# Nanobody substitutions against a calcineurin-like phosphoesterase domain

The target is a calcineurin-like phosphoesterase domain-containing protein from Roseobacteraceae.

Target sequence: MKTWLIGCAHFGHWGIYKFTRDNGERLRPYADNPEDGDAYLMQRWQETIAPDDKVYVMGDVCISKKSLQLLEGLNGRLTLIKGNHDRFKLRDYLPYFDDILAEKEVAGCILSHRPIHPGSLPRHCFGNIHAHTHDRFVMMETAHGSVRDPRYFNTCVEVCDFRPVLLQTATNELARLNPKPPEKD

Starting nanobody, numbered sequentially along the chain: QVQLVESGGGLVQAGGSLRLSCAASESFSSIVAMGWFRQAPGPEREFVATITWRLNRTYYRNSVKGRFTISRDNAKNTVYLQMNNMKPEDTAVYYCAAIARSRLSSSNRYAYWGQGTQVTVSS

Structure prediction before any mutation:
Amino acid sequence: MKTWLIGCAHFGHWGIYKFTRDNGERLRPYADNPEDGDAYLMQRWQETIAPDDKVYVMGDVCISKKSLQLLEGLNGRLTLIKGNHDRFKLRDYLPYFDDILAEKEVAGCILSHRPIHPGSLPRHCFGNIHAHTHDRFVMMETAHGSVRDPRYFNTCVEVCDFRPVLLQTATNELARLNPKPPEKD
Amino acid sequence: QVQLVESGGGLVQAGGSLRLSCAASESFSSIVAMGWFRQAPGPEREFVATITWRLNRTYYRNSVKGRFTISRDNAKNTVYLQMNNMKPEDTAVYYCAAIARSRLSSSNRYAYWGQGTQVTVSS
Repeated sequence: MKTWLIGCAHFGHWGIYKFTRDNGERLRPYADNPEDGDAYLMQRWQETIAPDDKVYVMGDVCISKKSLQLLEGLNGRLTLIKGNHDRFKLRDYLPYFDDILAEKEVAGCILSHRPIHPGSLPRHCFGNIHAHTHDRFVMMETAHGSVRDPRYFNTCVEVCDFRPVLLQTATNELARLNPKPPEKD
Repeated sequence: QVQLVESGGGLVQAGGSLRLSCAASESFSSIVAMGWFRQAPGPEREFVATITWRLNRTYYRNSVKGRFTISRDNAKNTVYLQMNNMKPEDTAVYYCAAIARSRLSSSNRYAYWGQGTQVTVSS
């Protein structure tokens, strides 16, 4: 059994197919509308996730209430990490999700929909697995310019080849990039 | 109780066709989705195709898209997998599975599985 992450599917969202990246390329280049775009993402979901696998859905999963029905028959045991566009009544999600959480600590990492402010990151965690930012990354300033902050892992489909990512890939990367210092004293 | 029985497996030459059937012992009105999964030698079953009841949506593993078709016949409580242009890589035990909901505490998972039917594609 494997554990997966998928962020910002935006099922049923018309506007997302008109959005562009900073370089002018379309944010979701594979479709012009949610009928086709949802089917594309759901196909990649079904071919990637096994029926008994665990899935952390990193929020903003269904933008229209009607699109909740698309979750029927998707592979995996789903837990929702609630995002800012997951605004329907909790009972509307319960047919599809085993659990609904604001955040979750797993394997030394903290899962949340939005990136957690650096000053609020739990000191015992290697970093933050998040969504929300789509094609953008949390940046930090260094002597050599602005670089990706190594404490953050973006799960948005736009930066994950429009498919789920293994939890172990994310947690291993954060642990490798952010080794815990020796205890003070 | 929901019981799923697969049939239609067998031996076929590369390029040939088979049709698998999966009969449910209860009304489909309690079923949310059904699917076909397969297992070659190895520990993991892989997704082949699923069909949903409410929206009648179909999904296919990329390697079978265009060759396999999932369909259903509610009058016979039966789901089918039409497998065309078969390849040696399609050799596996094929399992039918279903998602059914009973109470608010039910999860959205494939809880009902058939016993499997062997499909062998010779080169």

All structures and binding outcomes here are computed predictions, not laboratory measurements.

## CDR2 and the target helices

Changing binder threonine 52 to glycine is expected to give a much weaker binder than the starting design. Thr52 only grazes the target's Glu72 and Gly73, and glycine makes no lasting contact. So small a loss hardly explains the result, although glycine may also loosen the loop.

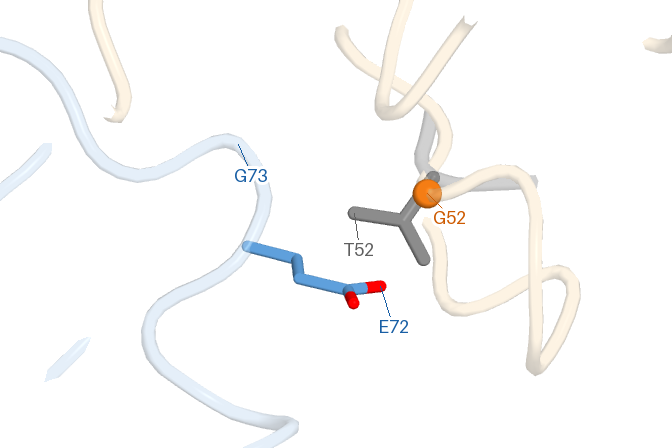
Threonine 52 to glycine near target Glu72 and Gly73, with the old side chain gray, the new one orange and target residues blue. These views use one predicted model apiece and draw its polar contacts as dashes; the text goes by what most predictions agree on, which may be fewer bonds.

Replacing binder threonine 50 with aspartate also leaves the mutant far behind in the prediction. Thr50 hydrogen-bonds to target Gln46, whereas the mutant has no reliably modelled binding position. A charge may be costly in this part of the interface.

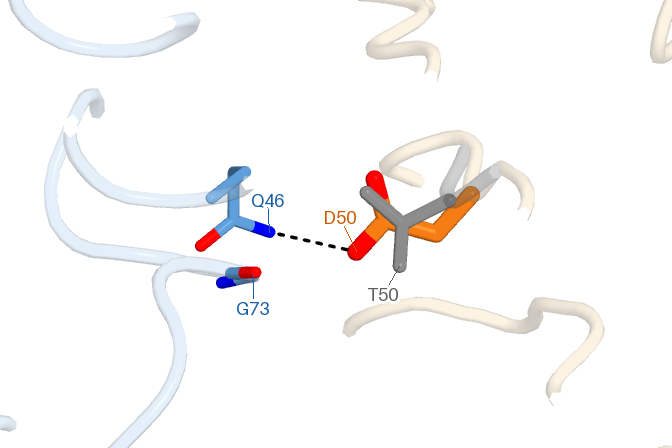
Threonine 50 to aspartate, with target Gln46 and Gly73.

Converting binder tyrosine 59 to phenylalanine yields a better predicted binder, which becomes the current lead. Both rings rest against target Met42 and Gln46, and binder Asn62 gains a backbone hydrogen bond with target Glu47. The hydroxyl appears dispensable, and a less polar ring may suit the neighboring methionine.

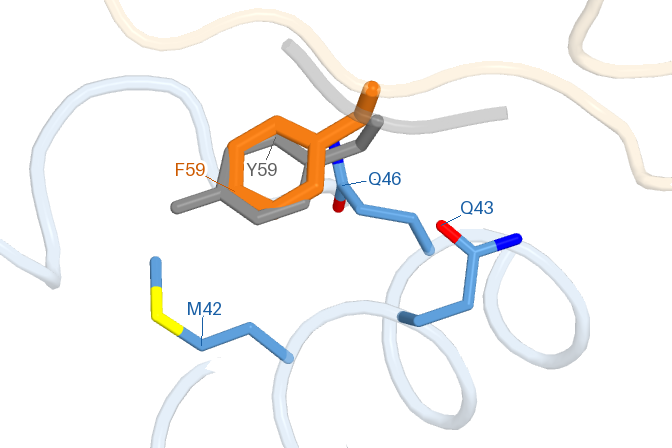
Tyrosine 59 to phenylalanine, with target Met42, Gln43 and Gln46.

## CDR1 and CDR3

Binder valine 32 to proline, together with arginine 103 to threonine, is expected to hurt considerably. Proline lies against target Glu72 as valine does, and neither residue at binder position 103 engages the target consistently. The contacts do not account for the decline or show which substitution causes it.

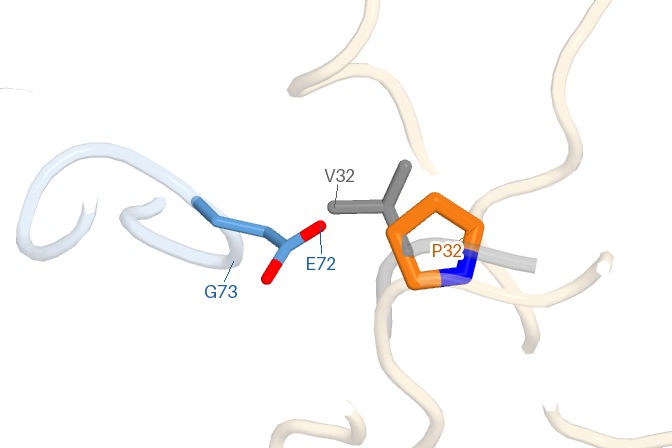
Valine 32 to proline, with target Glu72 and Gly73.

Pairing binder valine 32 to proline with tyrosine 110 to leucine comes out ahead in the prediction, and both substitutions enter the current lead. Pro32 still meets target Glu72. Tyr110 lies against target Pro51 and hydrogen-bonds to the backbone of Gly73, while the smaller leucine merely brushes Arg77.

The nanobody also shifts. Its Ala33 and Thr52 settle against target Gly73, its Ile99 moves from Gly73 to Pro51, and its Asn62 loses the hydrogen bonds to Glu47. Removing the bulky ring may allow a better overall fit, although neither substitution is tested alone. Because proline is tolerated here, the preceding failure more likely involves the change at binder position 103.

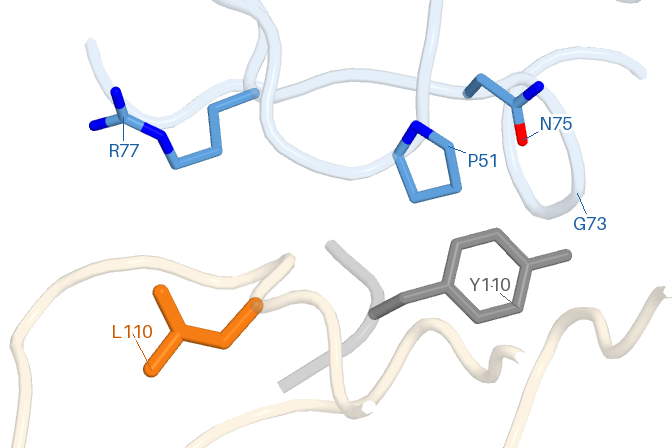
Tyrosine 110 to leucine, with target Pro51, Gly73, Asn75 and Arg77.

## The CDR2 edge and the CDR3 contacts

Substituting binder asparagine 56 to aspartate leaves predicted binding about level, and the current lead stays. Neither side chain has a steady target contact, which may be why the charge is tolerated. Elsewhere, binder Thr50 loses its hydrogen bond to target Gln46 and binder Arg109 its contact with target Leu78, at no apparent net cost.

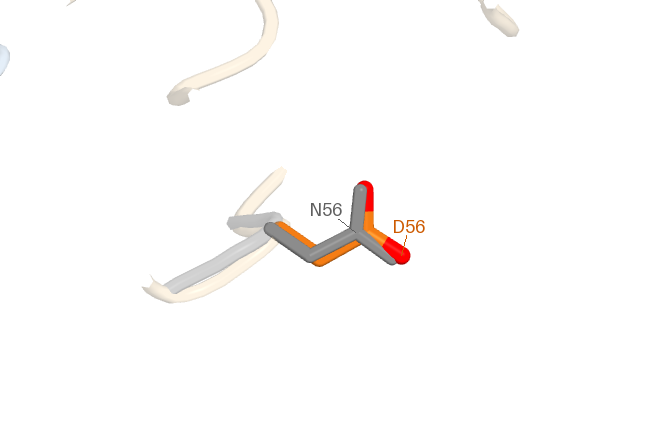
Asparagine 56 to aspartate, with no target residue near enough to be drawn.

The mutant combining binder arginine 57 to proline and isoleucine 99 to valine is a poorer predicted binder. Arg57 lies along target Met42 and Leu70, and proline holds neither contact. Valine retains target Pro51 but not Asn75, which isoleucine reaches.

Binder Phe59 gains target Ala39, but three other contacts disappear: binder Thr50, Leu55 and Ser107 lose target Gln46, Gln69 and Asp98, respectively. Shorter side chains or a proline-constrained loop could be responsible, and the two substitutions cannot be separated.

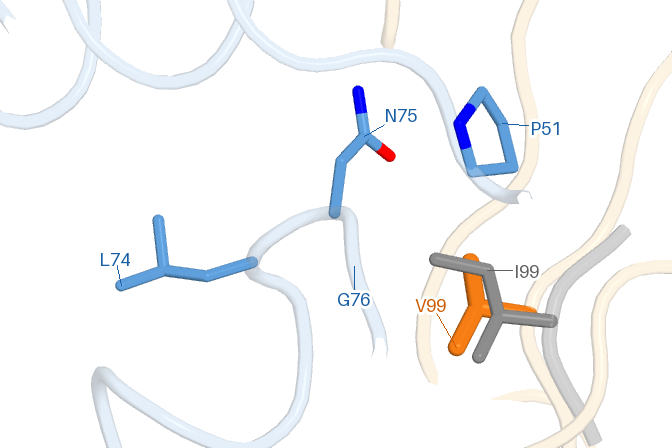
Isoleucine 99 to valine, with target Pro51, Leu74, Asn75 and Gly76.

Changing binder asparagine 108 to alanine and arginine 109 to glutamate is expected to produce a far weaker binder. In the current lead, Asn108 hydrogen-bonds to the backbone of target Leu94 and Phe97 and forms a backbone hydrogen bond with Asp98. Arg109 bonds to the backbone of target Leu71, Glu72, Leu74 and Gly76 and rests on Leu78.

Alanine only skims target Arg77, glutamate has no stable contact, and binder Ser107 loses its bond to target Asp98. Arginine can donate hydrogen bonds to several backbone carbonyls at once, which glutamate cannot, and alanine lacks asparagine's amide. Loss of this network probably explains the drop, though each residue's share is unknown.

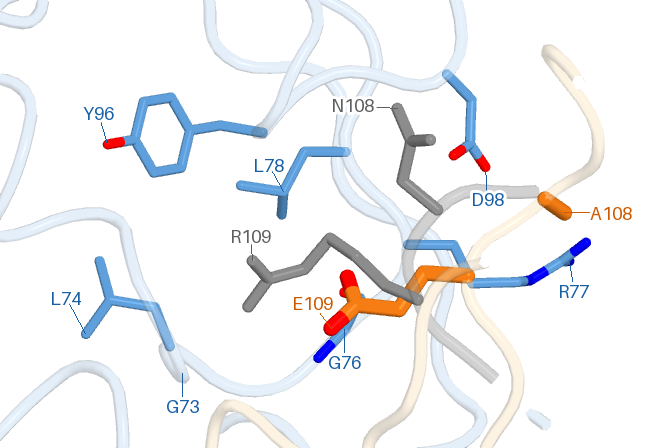
Arginine 109 to glutamate and asparagine 108 to alanine, with target Gly73, Leu74, Gly76, Arg77, Leu78, Tyr96 and Asp98.

## CDR2 beside target Met42 and Gln69

Binder leucine 55 to isoleucine falls behind the current lead in the prediction. Isoleucine keeps the contact with target Gln69 and adds Leu70, so lost contacts are not the explanation. Its branch close to the backbone may fit the loop less comfortably.

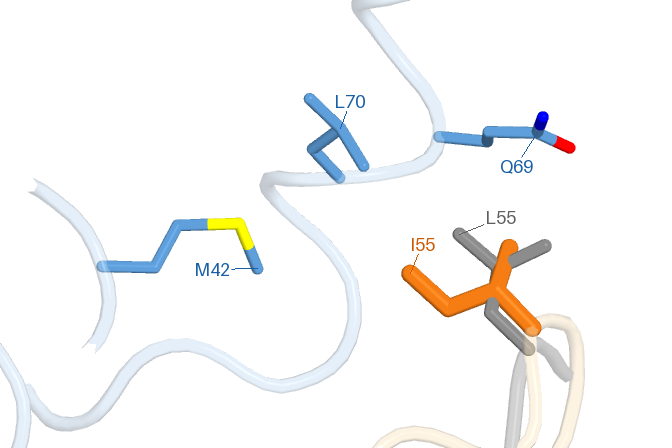
Leucine 55 to isoleucine, with target Met42, Gln69 and Leu70.

Binder tryptophan 53 to leucine plus arginine 57 to leucine is expected to help, and this mutant becomes the current lead. Trp53 has only marginal contact with target Glu72, and Leu53 has no regular partner. Leu57 keeps target Met42 but gives up Leu70, and the bond from binder Thr50 to target Gln46 is lost.

No added contact explains the gain. An uncharged leucine may suit the methionine better than arginine does, but either substitution could contribute. The result also suggests that aspartate at binder position 50 does more harm than simply removing a hydrogen bond.

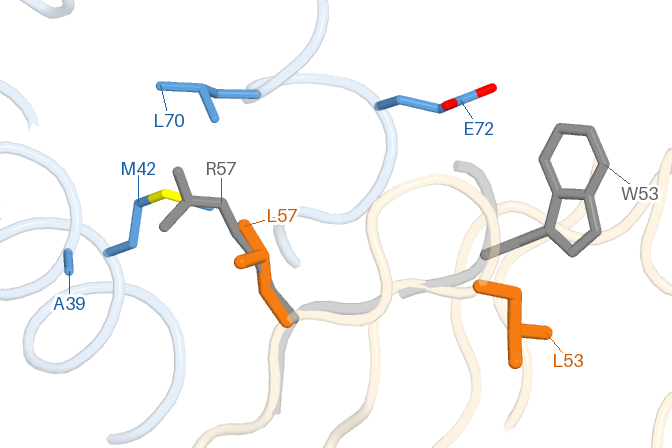
Arginine 57 to leucine and tryptophan 53 to leucine, with target Ala39, Met42, Leu70 and Glu72.

## Contacts around target Glu72 and Pro51

With binder proline 32 to lysine, the prediction is essentially unchanged and the current lead is retained. Lysine maintains the contact with target Glu72 and adds a hydrogen bond to the backbone of Pro95. The cost of ordering a long, flexible side chain may offset that bond.

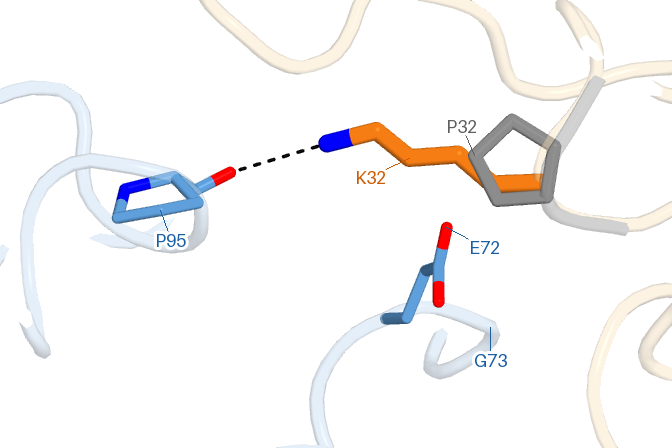
Proline 32 to lysine, with target Glu72, Gly73 and Pro95.

Binder alanine 111 to methionine makes a much poorer predicted binder. Alanine sits against target Pro51 and Asp52, whereas methionine keeps only Pro51. The bond from binder Thr50 to target Gln46 returns, but binder Glu44 loses its salt bridge with target Lys2. Binder Thr52 and Ile99 also part from target Gly73 and Asn75. These scattered losses suggest that the larger side chain disturbs a close fit.

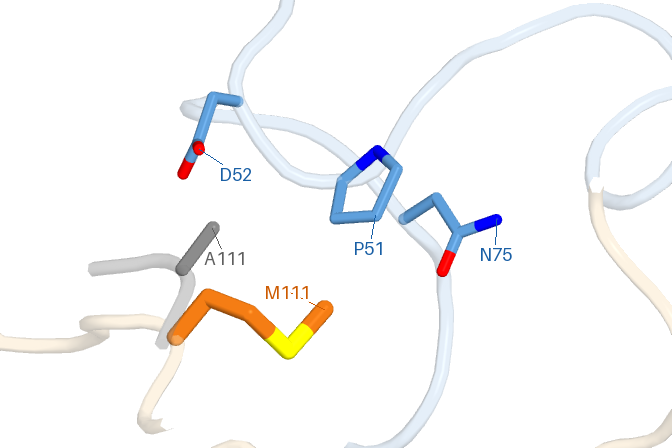
Alanine 111 to methionine, with target Pro51, Asp52 and Asn75.

Introducing binder arginine 54 to phenylalanine alongside phenylalanine 59 to histidine is expected to hurt badly. In the current lead, Arg54 lies against target Glu72 and forms a salt bridge with it, while Phe59 covers target Met42, Gln43 and Gln46. The mutant cannot be placed on the target with confidence, so its contacts are unknown. Removing the charge pair, making the ring more polar, or both could be the cause.

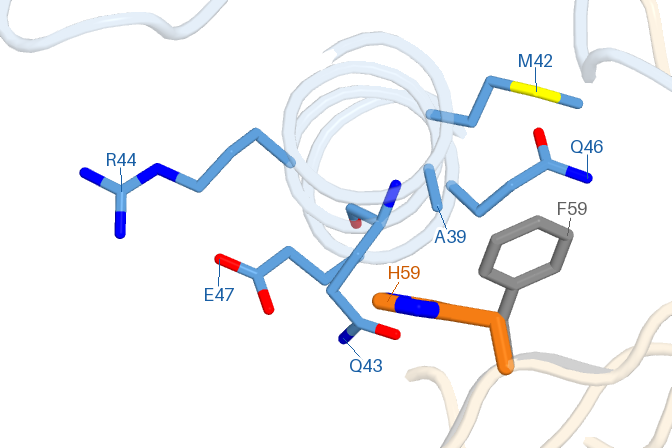
Phenylalanine 59 to histidine, with the mutant laid onto the earlier design's pose beside target Ala39, Met42, Gln43, Arg44, Gln46 and Glu47.

Binder proline 32 to alanine is predicted to bind about as well as the current lead, which is kept. Alanine also touches target Glu72. Binder Arg101 gains contact with that glutamate and binder Ser102 meets target Pro95 and bonds to its backbone, while binder Asn108 loses its bonds to target Leu94, Phe97 and Asp98. These changes may balance, and proline's rigidity appears unnecessary here.

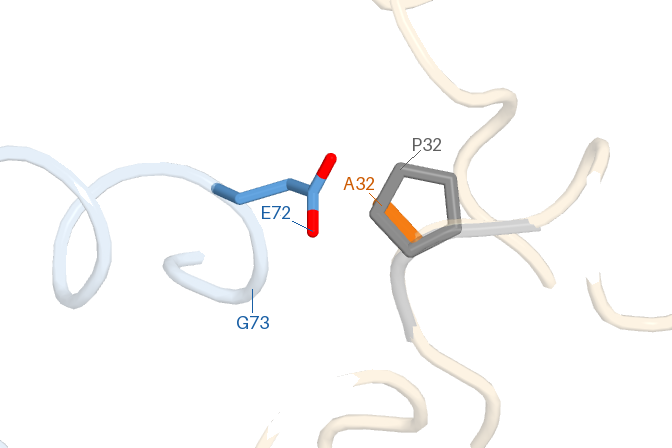
Proline 32 to alanine, with target Glu72 and Gly73.

Changing binder leucine 110 to phenylalanine comes out far behind in the prediction. Leucine scarcely reaches target Arg77, whereas the ring presses against Gly73 and the nanobody shifts. Binder Thr50 regains its bond to target Gln46, but binder Ala33 and Thr52 lose Gly73, and binder Phe47 loses Glu47. Together with the earlier replacement of tyrosine, this suggests that an aromatic ring here keeps other binder residues away from target Gly73.

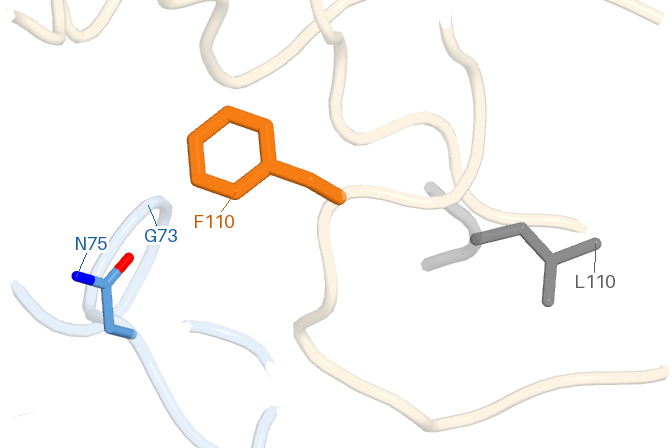
Leucine 110 to phenylalanine, with the old binder laid onto the new pose beside target Gly73 and Asn75.

## The overall interface

The best design carries valine 32 to proline, tryptophan 53 to leucine, arginine 57 to leucine, tyrosine 59 to phenylalanine and tyrosine 110 to leucine. It is expected to be a much stronger binder than the starting nanobody, and its interface is modelled with confidence.

Final sequence: QVQLVESGGGLVQAGGSLRLSCAASESFSSIPAMGWFRQAPGPEREFVATITLRLNLTFYRNSVKGRFTISRDNAKNTVYLQMNNMKPEDTAVYYCAAIARSRLSSSNRLAYWGQGTQVTVSS

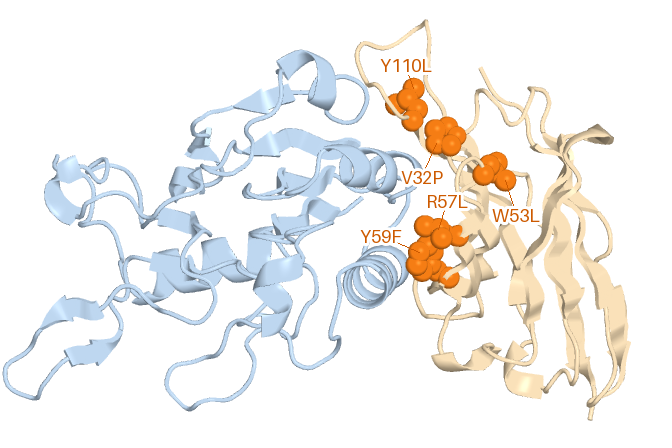
The final complex, with the target pale blue, the binder pale orange and side chains that differ from the start as orange spheres.

The predictions favor a binder with nonpolar side chains against the target helices: Leu57 and Phe59 at target Met42, and Leu55 at Gln69 and Leu70. They also favor keeping the polar anchors, although these are only altered in paired substitutions. Binder Arg54 pairs with target Glu72, Arg109 bonds to the target backbone between Leu71 and Gly76, and Asn108 bonds to it between Leu94 and Asp98. Binder Arg101 adds another salt bridge to Glu72, while framework Phe37, Glu44, Phe47 and Trp113 extend the interface to target Pro51, Lys2, Gln46 and Asp52, respectively.

Near target Gly73 and Pro51, the preferred side chains are modest in size: threonine at binder position 52, leucine at 110 and alanine at 111. Binder position 32 accepts proline, alanine or lysine, and 56 tolerates aspartate. The predictions argue against aspartate at 50, glycine at 52, isoleucine at 55, an aromatic ring at 110 and methionine at 111, and suggest leaving Arg103 in place.